# Editing an antibody Fv against holo-[acyl-carrier-protein] synthase

Target, holo-[acyl-carrier-protein] synthase from the Terrabacteria group: MIRAIGVDIADLSRLKKVWQKHPERFLYRHFTPEEIKYCRAKIDPLESIAARFAAKEAFQKCWPENHGWQDVWVEMEGVKPKLKFSAKITKAMQEDNLVAHLSLSHDKDHAIAMVVLEELV

Starting Fv, with VH and VL each numbered sequentially: VH: EVQLVESGGGLVQPGGSLRLSCAASGFTNDDVFTHWVRQAPGKGLEWVAYIFLATGFTYYADSVKGRFTISADTSKNTAYLQMNSLRAEDTAVYYCAREREDDDLSLDLDDYLVYWGQGTLVTVSS VL: DIQMTQSPSSLSASVGDRVTITCRASQSDDDDVAWYQQKPGKAPKLLIYSTSSRPSGVPSRFSGSRSGTDFTLTISSLQPEDFATYYCQQGDLDGFTFGQGTKVEIK

Predicted structure:
């Protein structure tokens, strides 16, 4: 059963401006060290950064409790992005029998993320 | 109800070392930047360094880079400033300060210091 | 690097006066400014954040505004407890920078 859906569109030019003003602070405030390492290894890091920003915002829209930027992150399983969670959020999801699904897409100007929370029966 | 209390200041000779502590109470999570800001006698405020508690990310002013190390022990709610190779110009009151906790995931880079301790004096003289 | 230049460096005023302090950023950007009040022997206290927002507990006589790279702190009617030094502050790349301060003294 679908419990909730969240979607977010990130503007690459807006994120680029913020990142250029605060090159390290922007990254380490919003992303895990592992996410930063992965994204910096890409030929165009901005696309991967924007997709991860959108993924965190999309999850926030479907999650009822406040949390920080470091509570939710993206890891790659092969070529597929997956959401990962801090112990606090993982515990809450297990108590409600929830799983999260993530889909990402982008073009040169925008990144989009969609998160679906599924309640397992 | 948030409180910051600095300790560890004192008199030290040039080239010496000193470790400052900042004990915190009343905070709810680690998604927060903790800063050190100093003020030389009769002078203005000078930002020194910060640490992002959740990840341990640190950043330093050029004047202290390579000599000072900021760290934290979140299990004790305490941040530290290790000061090495001290110079006369490091003489100051050292304040610990914190930004607000970031718990609503907004893209907000307006950086300001909400909570301040009372400061601890470091004097570097021969 | 962004430099914050405060003017005046000091001023004398009477209780009830309108006081204006200016902080000029060396570069035009979209970053906001914070203002702090510091009394002798005390820690700084946040007065204004995000250029014009006032924290709970700060009197309404304090206000902030912006015109281009000029940021202004205004005290509409100076009170005895307002004699202090005031600092502006902005982000500077990944760090922070403060203005040099403005001392407000009794006339």
């Amino acid at each position: 059963m679908i419990r909730a859906i969240g979607v977010d569109i990130a503007d690459l030019s807006r994120l680029k401006k913020v990142w250029q003003k605060h090159p390290e602070r922007f990254l380490y405030r919003h992303f895990t060290p592992e996410e930063i390492k992965y994204c910096r290894a890409k030929i165009d890091p901005l696309e991967s950064i924007a997709a991860r920003f959108a993924a965190k915002e999309a999850f926030q829209k479907c999650w009822p409790e406040n949390h920080g930027w470091q509570d939710v992150w993206v890891e790659m399983e092969g070529v597929k992005p997956k959401l990962k969670f801090s112990a606090k959020i993982t515990k809450a999801m297990q108590e409600d029998n929830l799983v999260a699904h993530l889909s990402l897409s982008h073009d040169k100007d925008h990144a989009i993320a969609m998160v679906v929370l599924e309640e397992l029966v | 109800e948030v409180q910051l209390v600095e300790s560890g200041g004192g008199l030290v000779q040039p080239g010496g070392s000193l470790r400052l502590s900042c004990a915190a109470s009343g905070f709810t999570n680690d998604d927060v930047f903790t800063h050190w800001v100093r003020q030389a006698p009769g002078k203005g405020l000078e930002w020194v360094a910060y640490i992002f508690l959740a990840t341990g990310f640190t950043y330093y002013a050029d004047s202290v880079k390579g000599r000072f190390t900021i760290s934290a022990d979140t299990s004790k709610n305490t941040a530290y400033l290790q000061m090495n190779s001290l110079r006369a110009e490091d003489t100051a009151v050292y304040y610990c300060a914190r930004e607000r906790e970031d718990d609503d995931l907004s893209l907000d880079l307006d950086d300001y210091l909400v909570y301040w301790g009372q400061g601890t004096l470091v004097t570097v003289s021969s | 690097d962004i430099q914050m230049t405060q003017s005046p460096s000091s001023l004398s005023a009477s209780v009830g006066d309108r006081v204006t302090i200016t902080c000029r950023a060396s570069q035009s950007d979209d970053d906001d400014v914070a203002w702090y009040q510091q009394k002798p022997g005390k820690a700084p206290k946040l007065l204004i954040y995000s250029t014009s927002s006032r924290p709970s507990g700060v009197p309404s006589r304090f206000s902030g505004s912006r015109s281009g790279t000029d940021f202004t702190l205004t005290i509409s009617s100076l009170q005895p407890e307002d004699f202090a030094t005031y600092y502006c502050q902005q982000g500077d790349l990944d760090g922070f920078t403060f203005g040099q301060g403005t001392k407000v003294e009794i006339k």

All structures and binding effects here were predicted rather than measured, so experiments could disagree.

## 1. VH p.Asp102Gly + VL p.Leu93Ile + VL p.Asp94Arg

Against the starting design, the first baseline, these edits were predicted to diminish binding sharply. VH Asp102 had formed a salt bridge with target Arg29, while VL Leu93 and Asp94 had hydrogen-bonded along target His22 to Arg25. The variant could not be placed reliably. Losing two acids near target arginines plausibly hurt, although no edit was isolated.

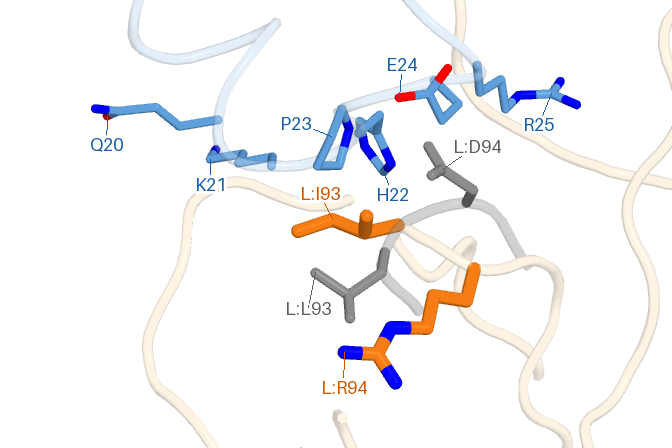
VL p.Leu93Ile + VL p.Asp94Arg overlaid on the baseline pose, with old side chains gray, new ones orange and target Gln20 to Arg25 blue. Each close-up shows one of several predicted models, with close polar atoms joined by dashes; a bond that most other predictions lack is treated as absent in the text.

## 2. VH p.Asp31Gly + VH p.Tyr50Leu + VL p.Asp94Gly

The modelled interaction got much weaker with this combination. VL Asp94 had hydrogen-bonded to the backbone of target Glu24 and Arg25; glycine, lacking a side chain, only grazed Arg25. VH Gly31 lost the aspartate's bond to target Trp69, and VH Leu50 lost a faint contact with target Arg25. The missing hydrogen bonds probably contributed.

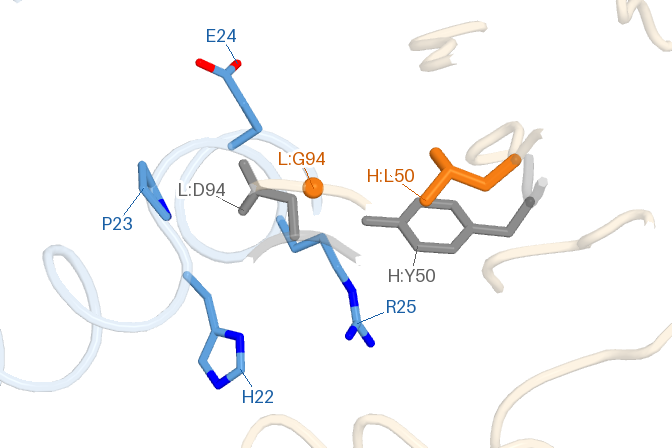
VH p.Tyr50Leu + VL p.Asp94Gly beside target His22 to Arg25.

## 3. VH p.Phe33Leu

This CDR-H1 edit was predicted to diminish binding greatly. VH Phe33 had rested against target Arg25 and Arg29, and leucine left no dependable pose. An aromatic face can attract arginine's flat, charged group, an interaction leucine cannot supply.

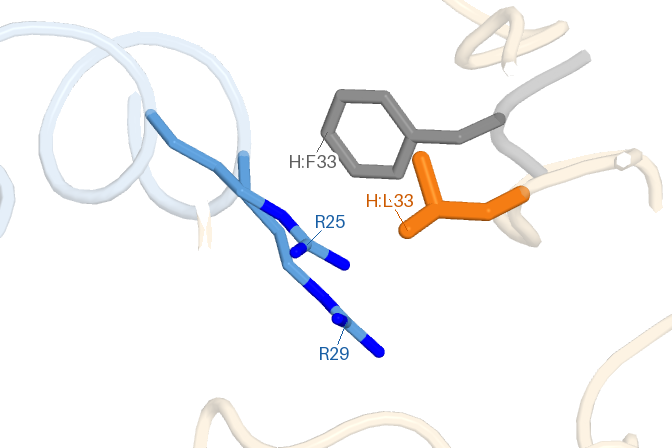
VH p.Phe33Leu with target Arg25 and Arg29.

## 4. VH p.Leu109Thr

Threonine at this CDR-H3 position was predicted to boost binding, and the variant became the baseline. Leucine had touched target Val18, His22 and Arg29; threonine kept only Val18, and VH Asp102 lost its hydrogen bond to target Trp69. A smaller, polar residue may have suited the charged surroundings, but the contacts did not explain the gain.

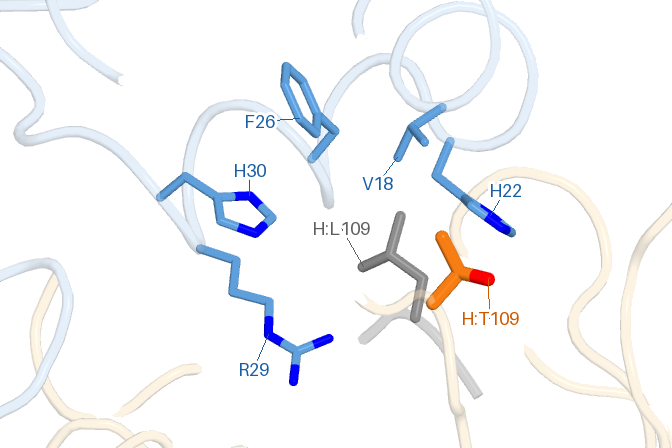
VH p.Leu109Thr near target Val18, His22 and Arg29.

## 5. VH p.Asp104Arg

Predicted binding was essentially unchanged by this CDR-H3 charge reversal, so it was not kept. Aspartate had made a backbone hydrogen bond to target Gln60. Arginine formed a salt bridge with target Glu57 and hydrogen bonds to Lys56 and His67, but VH Leu105 lost its packing against target Gln60 and His67. The gains and losses may have cancelled.

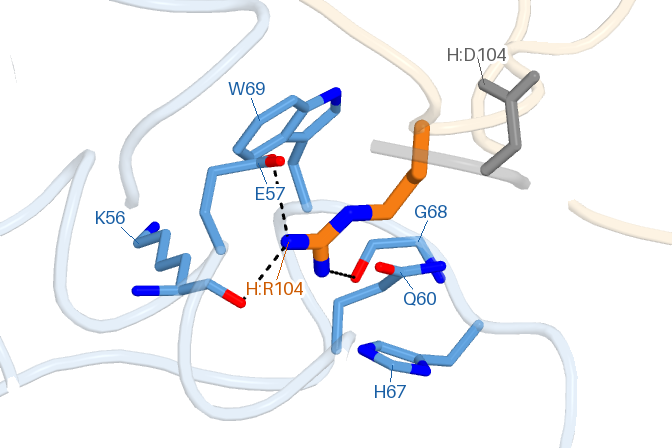
VH p.Asp104Arg among target Lys56, Glu57, Gln60 and His67.

## 6. VH p.Phe33Leu

Repeated on the baseline carrying VH Thr109, this edit made the modelled interaction far weaker. Without the ring against target Arg25 and Arg29, the pose was again uncertain, supporting a preference for an aromatic face over a merely hydrophobic residue.

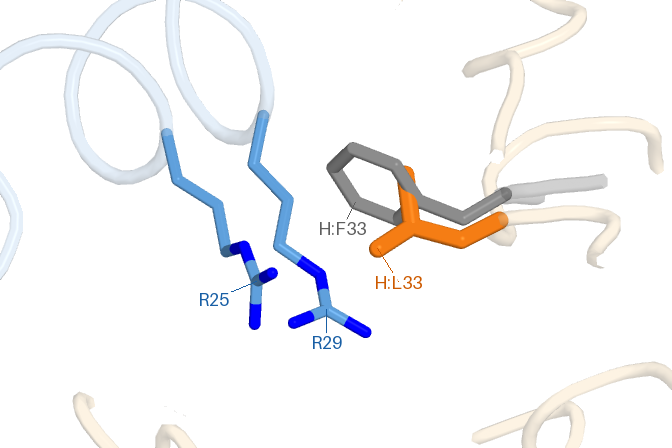
VH p.Phe33Leu beside target Arg25 and Arg29.

## 7. VH p.Ala54Asn + VH p.Leu105His + VL p.Asp94Arg

Together, these edits were predicted to diminish binding severely. VH Asn54 still touched target Gln70. VH His105 gained a hydrogen bond to target Glu57 but gave up leucine's contacts with His67 and Gly68. VL Arg94 lost the aspartate's hold on target His22 to Arg25, plausibly because its side chain cannot accept hydrogen bonds and would repel Arg25. Each edit's share remained unknown.

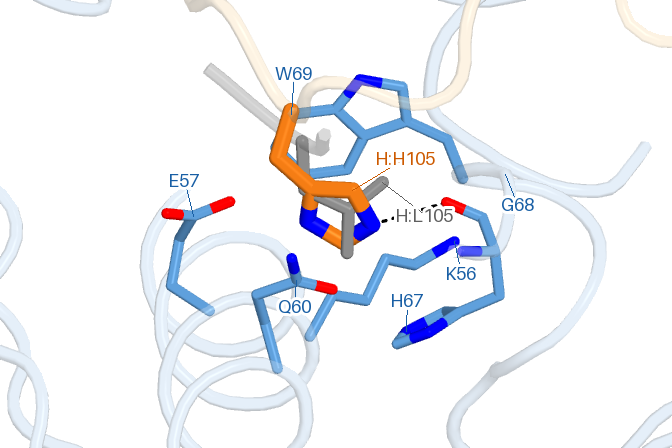
VH p.Leu105His near target Glu57, Gln60 and His67 to Trp69.

## 8. VH p.Phe52Arg

A much weaker modelled interaction followed this CDR-H2 edit. Phenylalanine had lain against target Tyr28, Arg29 and Gln70, whereas arginine gave no trustworthy pose. Exchanging a ring for a positive charge beside target Arg29 probably replaced attraction with repulsion.

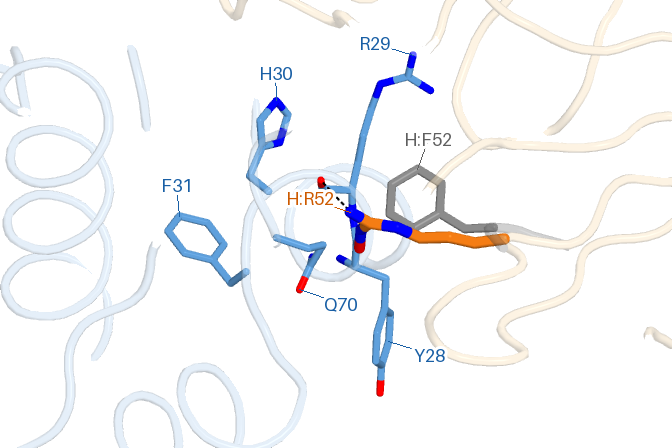
VH p.Phe52Arg with target Tyr28, Arg29 and Gln70.

## 9. VL p.Asp94Pro

Proline in CDR-L3 was predicted to diminish binding steeply. The aspartate's bonds to the backbone of target Glu24 and Arg25 vanished. Neighbouring VL Leu93 traded its hydrogen bond to target His22 for packing along Lys21 to Pro23. This lone edit showed that the position mattered, probably through its carboxylate, though proline may also have distorted the loop.

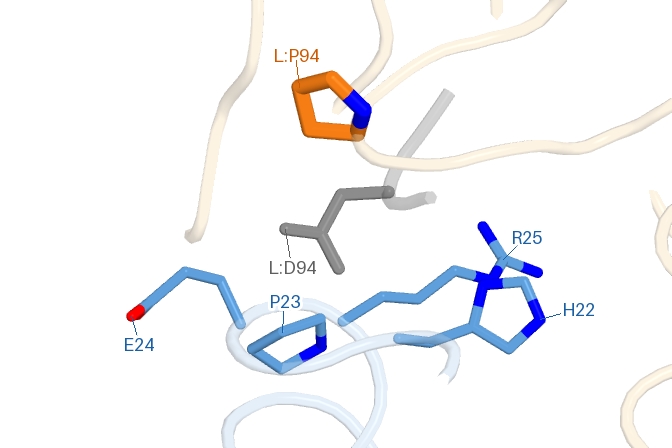
VL p.Asp94Pro alongside target His22 to Arg25.

## 10. VH p.Phe33His + VH p.Arg100Ala + VL p.Leu93Gly

With these edits the modelled interaction got weaker. VH Ala100 removed a positive charge near target Arg29, but VH His33 only brushed target Arg25 and Arg29, which lost their respective salt bridges to VH Glu99 and Asp102. That loosening may have outweighed any relief of repulsion. VL Gly93 kept the bond to target His22, which required only its backbone.

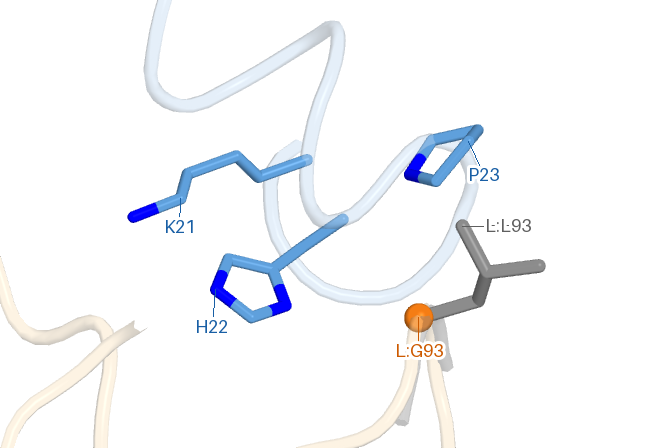
VL p.Leu93Gly next to target Lys21, His22 and Pro23.

## 11. VH p.Asp111Trp

This CDR-H3 edit was predicted to diminish binding heavily. Aspartate had formed a salt bridge with target Arg25, and tryptophan produced no reliable complex. The bulky indole may have fitted too poorly to compensate for the lost charge pair.

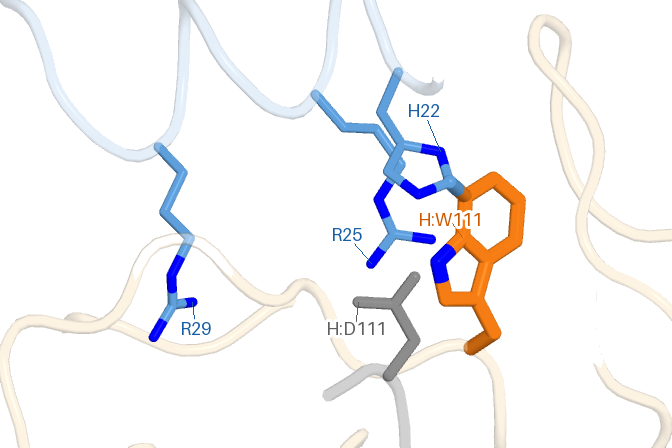
VH p.Asp111Trp near target His22, Arg25 and Arg29.

## 12. VH p.Asp31His

The modelled interaction got stronger with this CDR-H1 edit, which joined the baseline. Aspartate had hydrogen-bonded to the backbone of target Trp69 but sat close to negatively charged Asp71. Histidine lost that bond, kept contact with target Gly68 and Gln70, and settled against Asp71. Removing repulsion while preserving packing was the likely benefit.

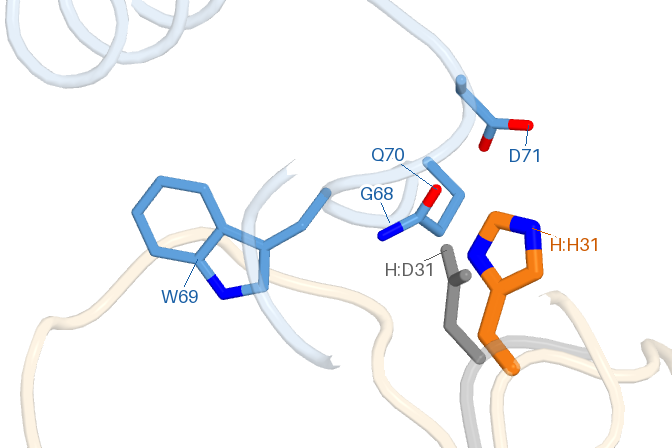
VH p.Asp31His beside target Gly68 to Asp71.

## 13. VH p.Thr55Asn + VH p.Leu107Met + VH p.Asp111Tyr

This combination was predicted to boost binding, and all three edits were carried forward. VH Asn55 stayed against target Pro33, left Gln70 and hydrogen-bonded to the Tyr28 backbone. VH Met107 retained the hydrophobic patch of target Leu15, Val18 and Phe53 but lost Arg14. VH Tyr111 exchanged the salt bridge for a hydrogen bond to target His22 while lying against His22 and Arg25.

Nearby, VH Asp102 gained packing and a bond to the backbone of target Trp69. No single edit could be credited, but an acid at VH 111 was evidently dispensable here.

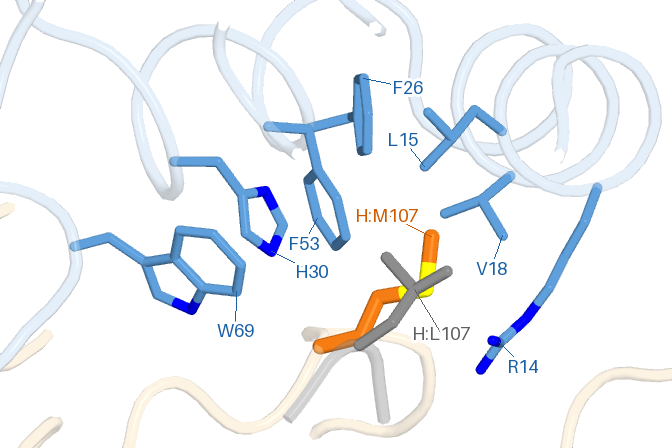
VH p.Leu107Met among target Arg14, Leu15, Val18 and Phe53.

## 14. VH p.Phe33Leu + VH p.Tyr50Phe + VL p.Leu93Ala

These edits weakened the modelled interaction. A pose formed this time, but VH Leu33 reached only target Arg29, losing Arg25. VH Phe50 still skimmed target Arg25, and VL Ala93 preserved its backbone bond to target His22. Given variants 3 and 6, the missing ring at VH 33 was the likeliest cause.

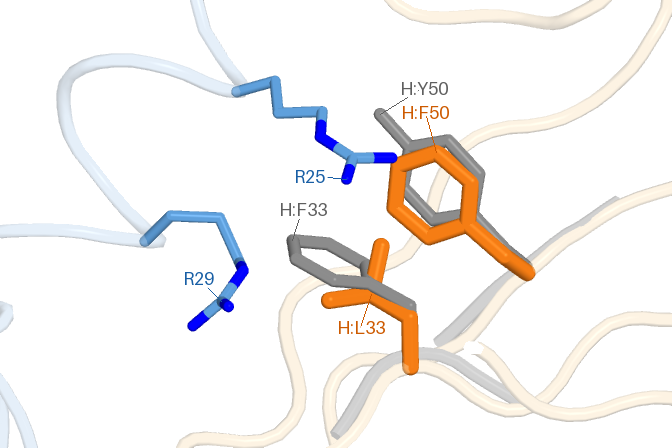
VH p.Phe33Leu + VH p.Tyr50Phe with target Arg25 and Arg29.

## 15. VL p.Asp30Glu

Lengthening this CDR-L1 acid left predicted binding about level, and the baseline stood. Aspartate had formed a salt bridge with target Lys17, whereas glutamate made only glancing contact with Lys21. That bridge may have contributed little, as often happens when water competes for both charges.

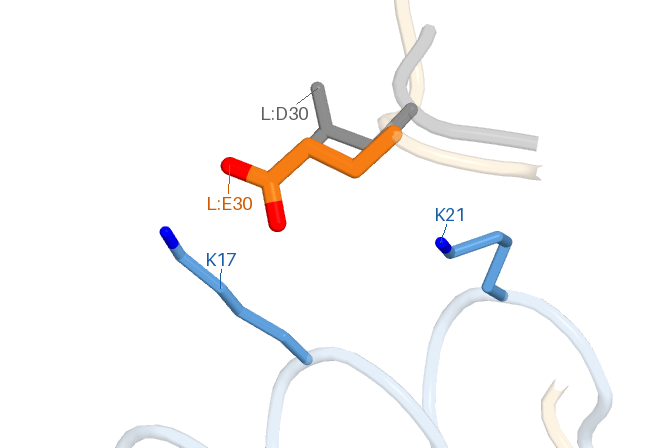
VL p.Asp30Glu near target Lys17 and Lys21.

## 16. VH p.Tyr50Glu + VH p.Asp104Glu + VH p.Tyr111Glu

The three glutamates were predicted to diminish binding. VH Glu50 and Glu111 both formed salt bridges with target Arg25, but the VH Tyr111 bond to target His22 disappeared. VH Glu104 lost the bond to target Gln60, and VH Asp102 shed the contacts gained in variant 13. Extra charge pairs apparently could not repay the lost packing and hydrogen bonds.

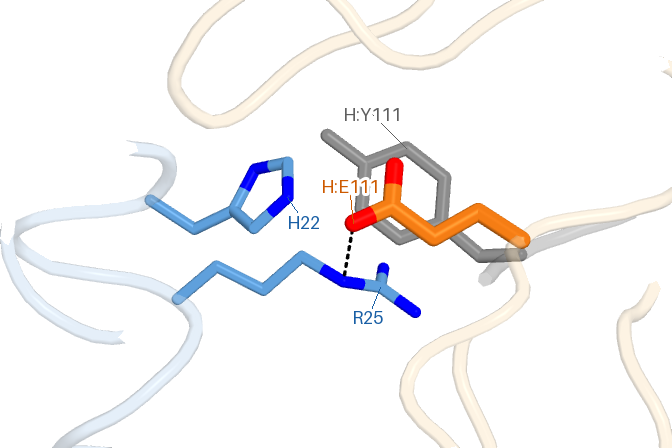
VH p.Tyr111Glu beside target His22 and Arg25.

## The resulting design

Variant 13 was the best overall, with a modelled interaction far stronger than the starting design's and a confidently predicted interface. It carried VH p.Asp31His + VH p.Thr55Asn + VH p.Leu107Met + VH p.Leu109Thr + VH p.Asp111Tyr, with VL unchanged.

Final sequence: VH: EVQLVESGGGLVQPGGSLRLSCAASGFTNDHVFTHWVRQAPGKGLEWVAYIFLANGFTYYADSVKGRFTISADTSKNTAYLQMNSLRAEDTAVYYCAREREDDDLSMDTDYYLVYWGQGTLVTVSS VL: DIQMTQSPSSLSASVGDRVTITCRASQSDDDDVAWYQQKPGKAPKLLIYSTSSRPSGVPSRFSGSRSGTDFTLTISSLQPEDFATYYCQQGDLDGFTFGQGTKVEIK

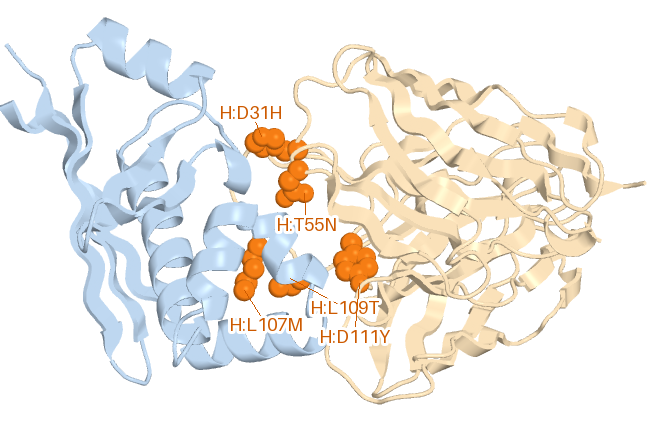
The whole final complex, with the target pale blue, the binder pale orange and side chains differing from the start as orange spheres.

## What the predictions favored

Around target Arg25 and Arg29, the predictions favored a mixture of rings and acids. VH Phe33, Phe52, Phe57 and Tyr111 supplied packing, while VH Glu99, Asp102 and Asp108 supplied salt bridges. VL Asp94 held the backbone of target Glu24 and Arg25, and every variant replacing it had much weaker predicted binding.

Elsewhere, the models preferred histidine to aspartate at VH 31, beside target Asp71, and threonine to leucine at VH 109. The best design also placed hydrophobic VH Leu105 against target Trp69, VH Met107 against target Leu15, Val18 and Phe53, and polar VH Asn55 at the backbone of target Tyr28, although these positions were never edited alone.

The predictions argued against removing the rings at VH 33 or 52, placing tryptophan at VH 111, introducing arginine beside the target's arginine pair, and adding salt bridges at the expense of existing packing and hydrogen bonds.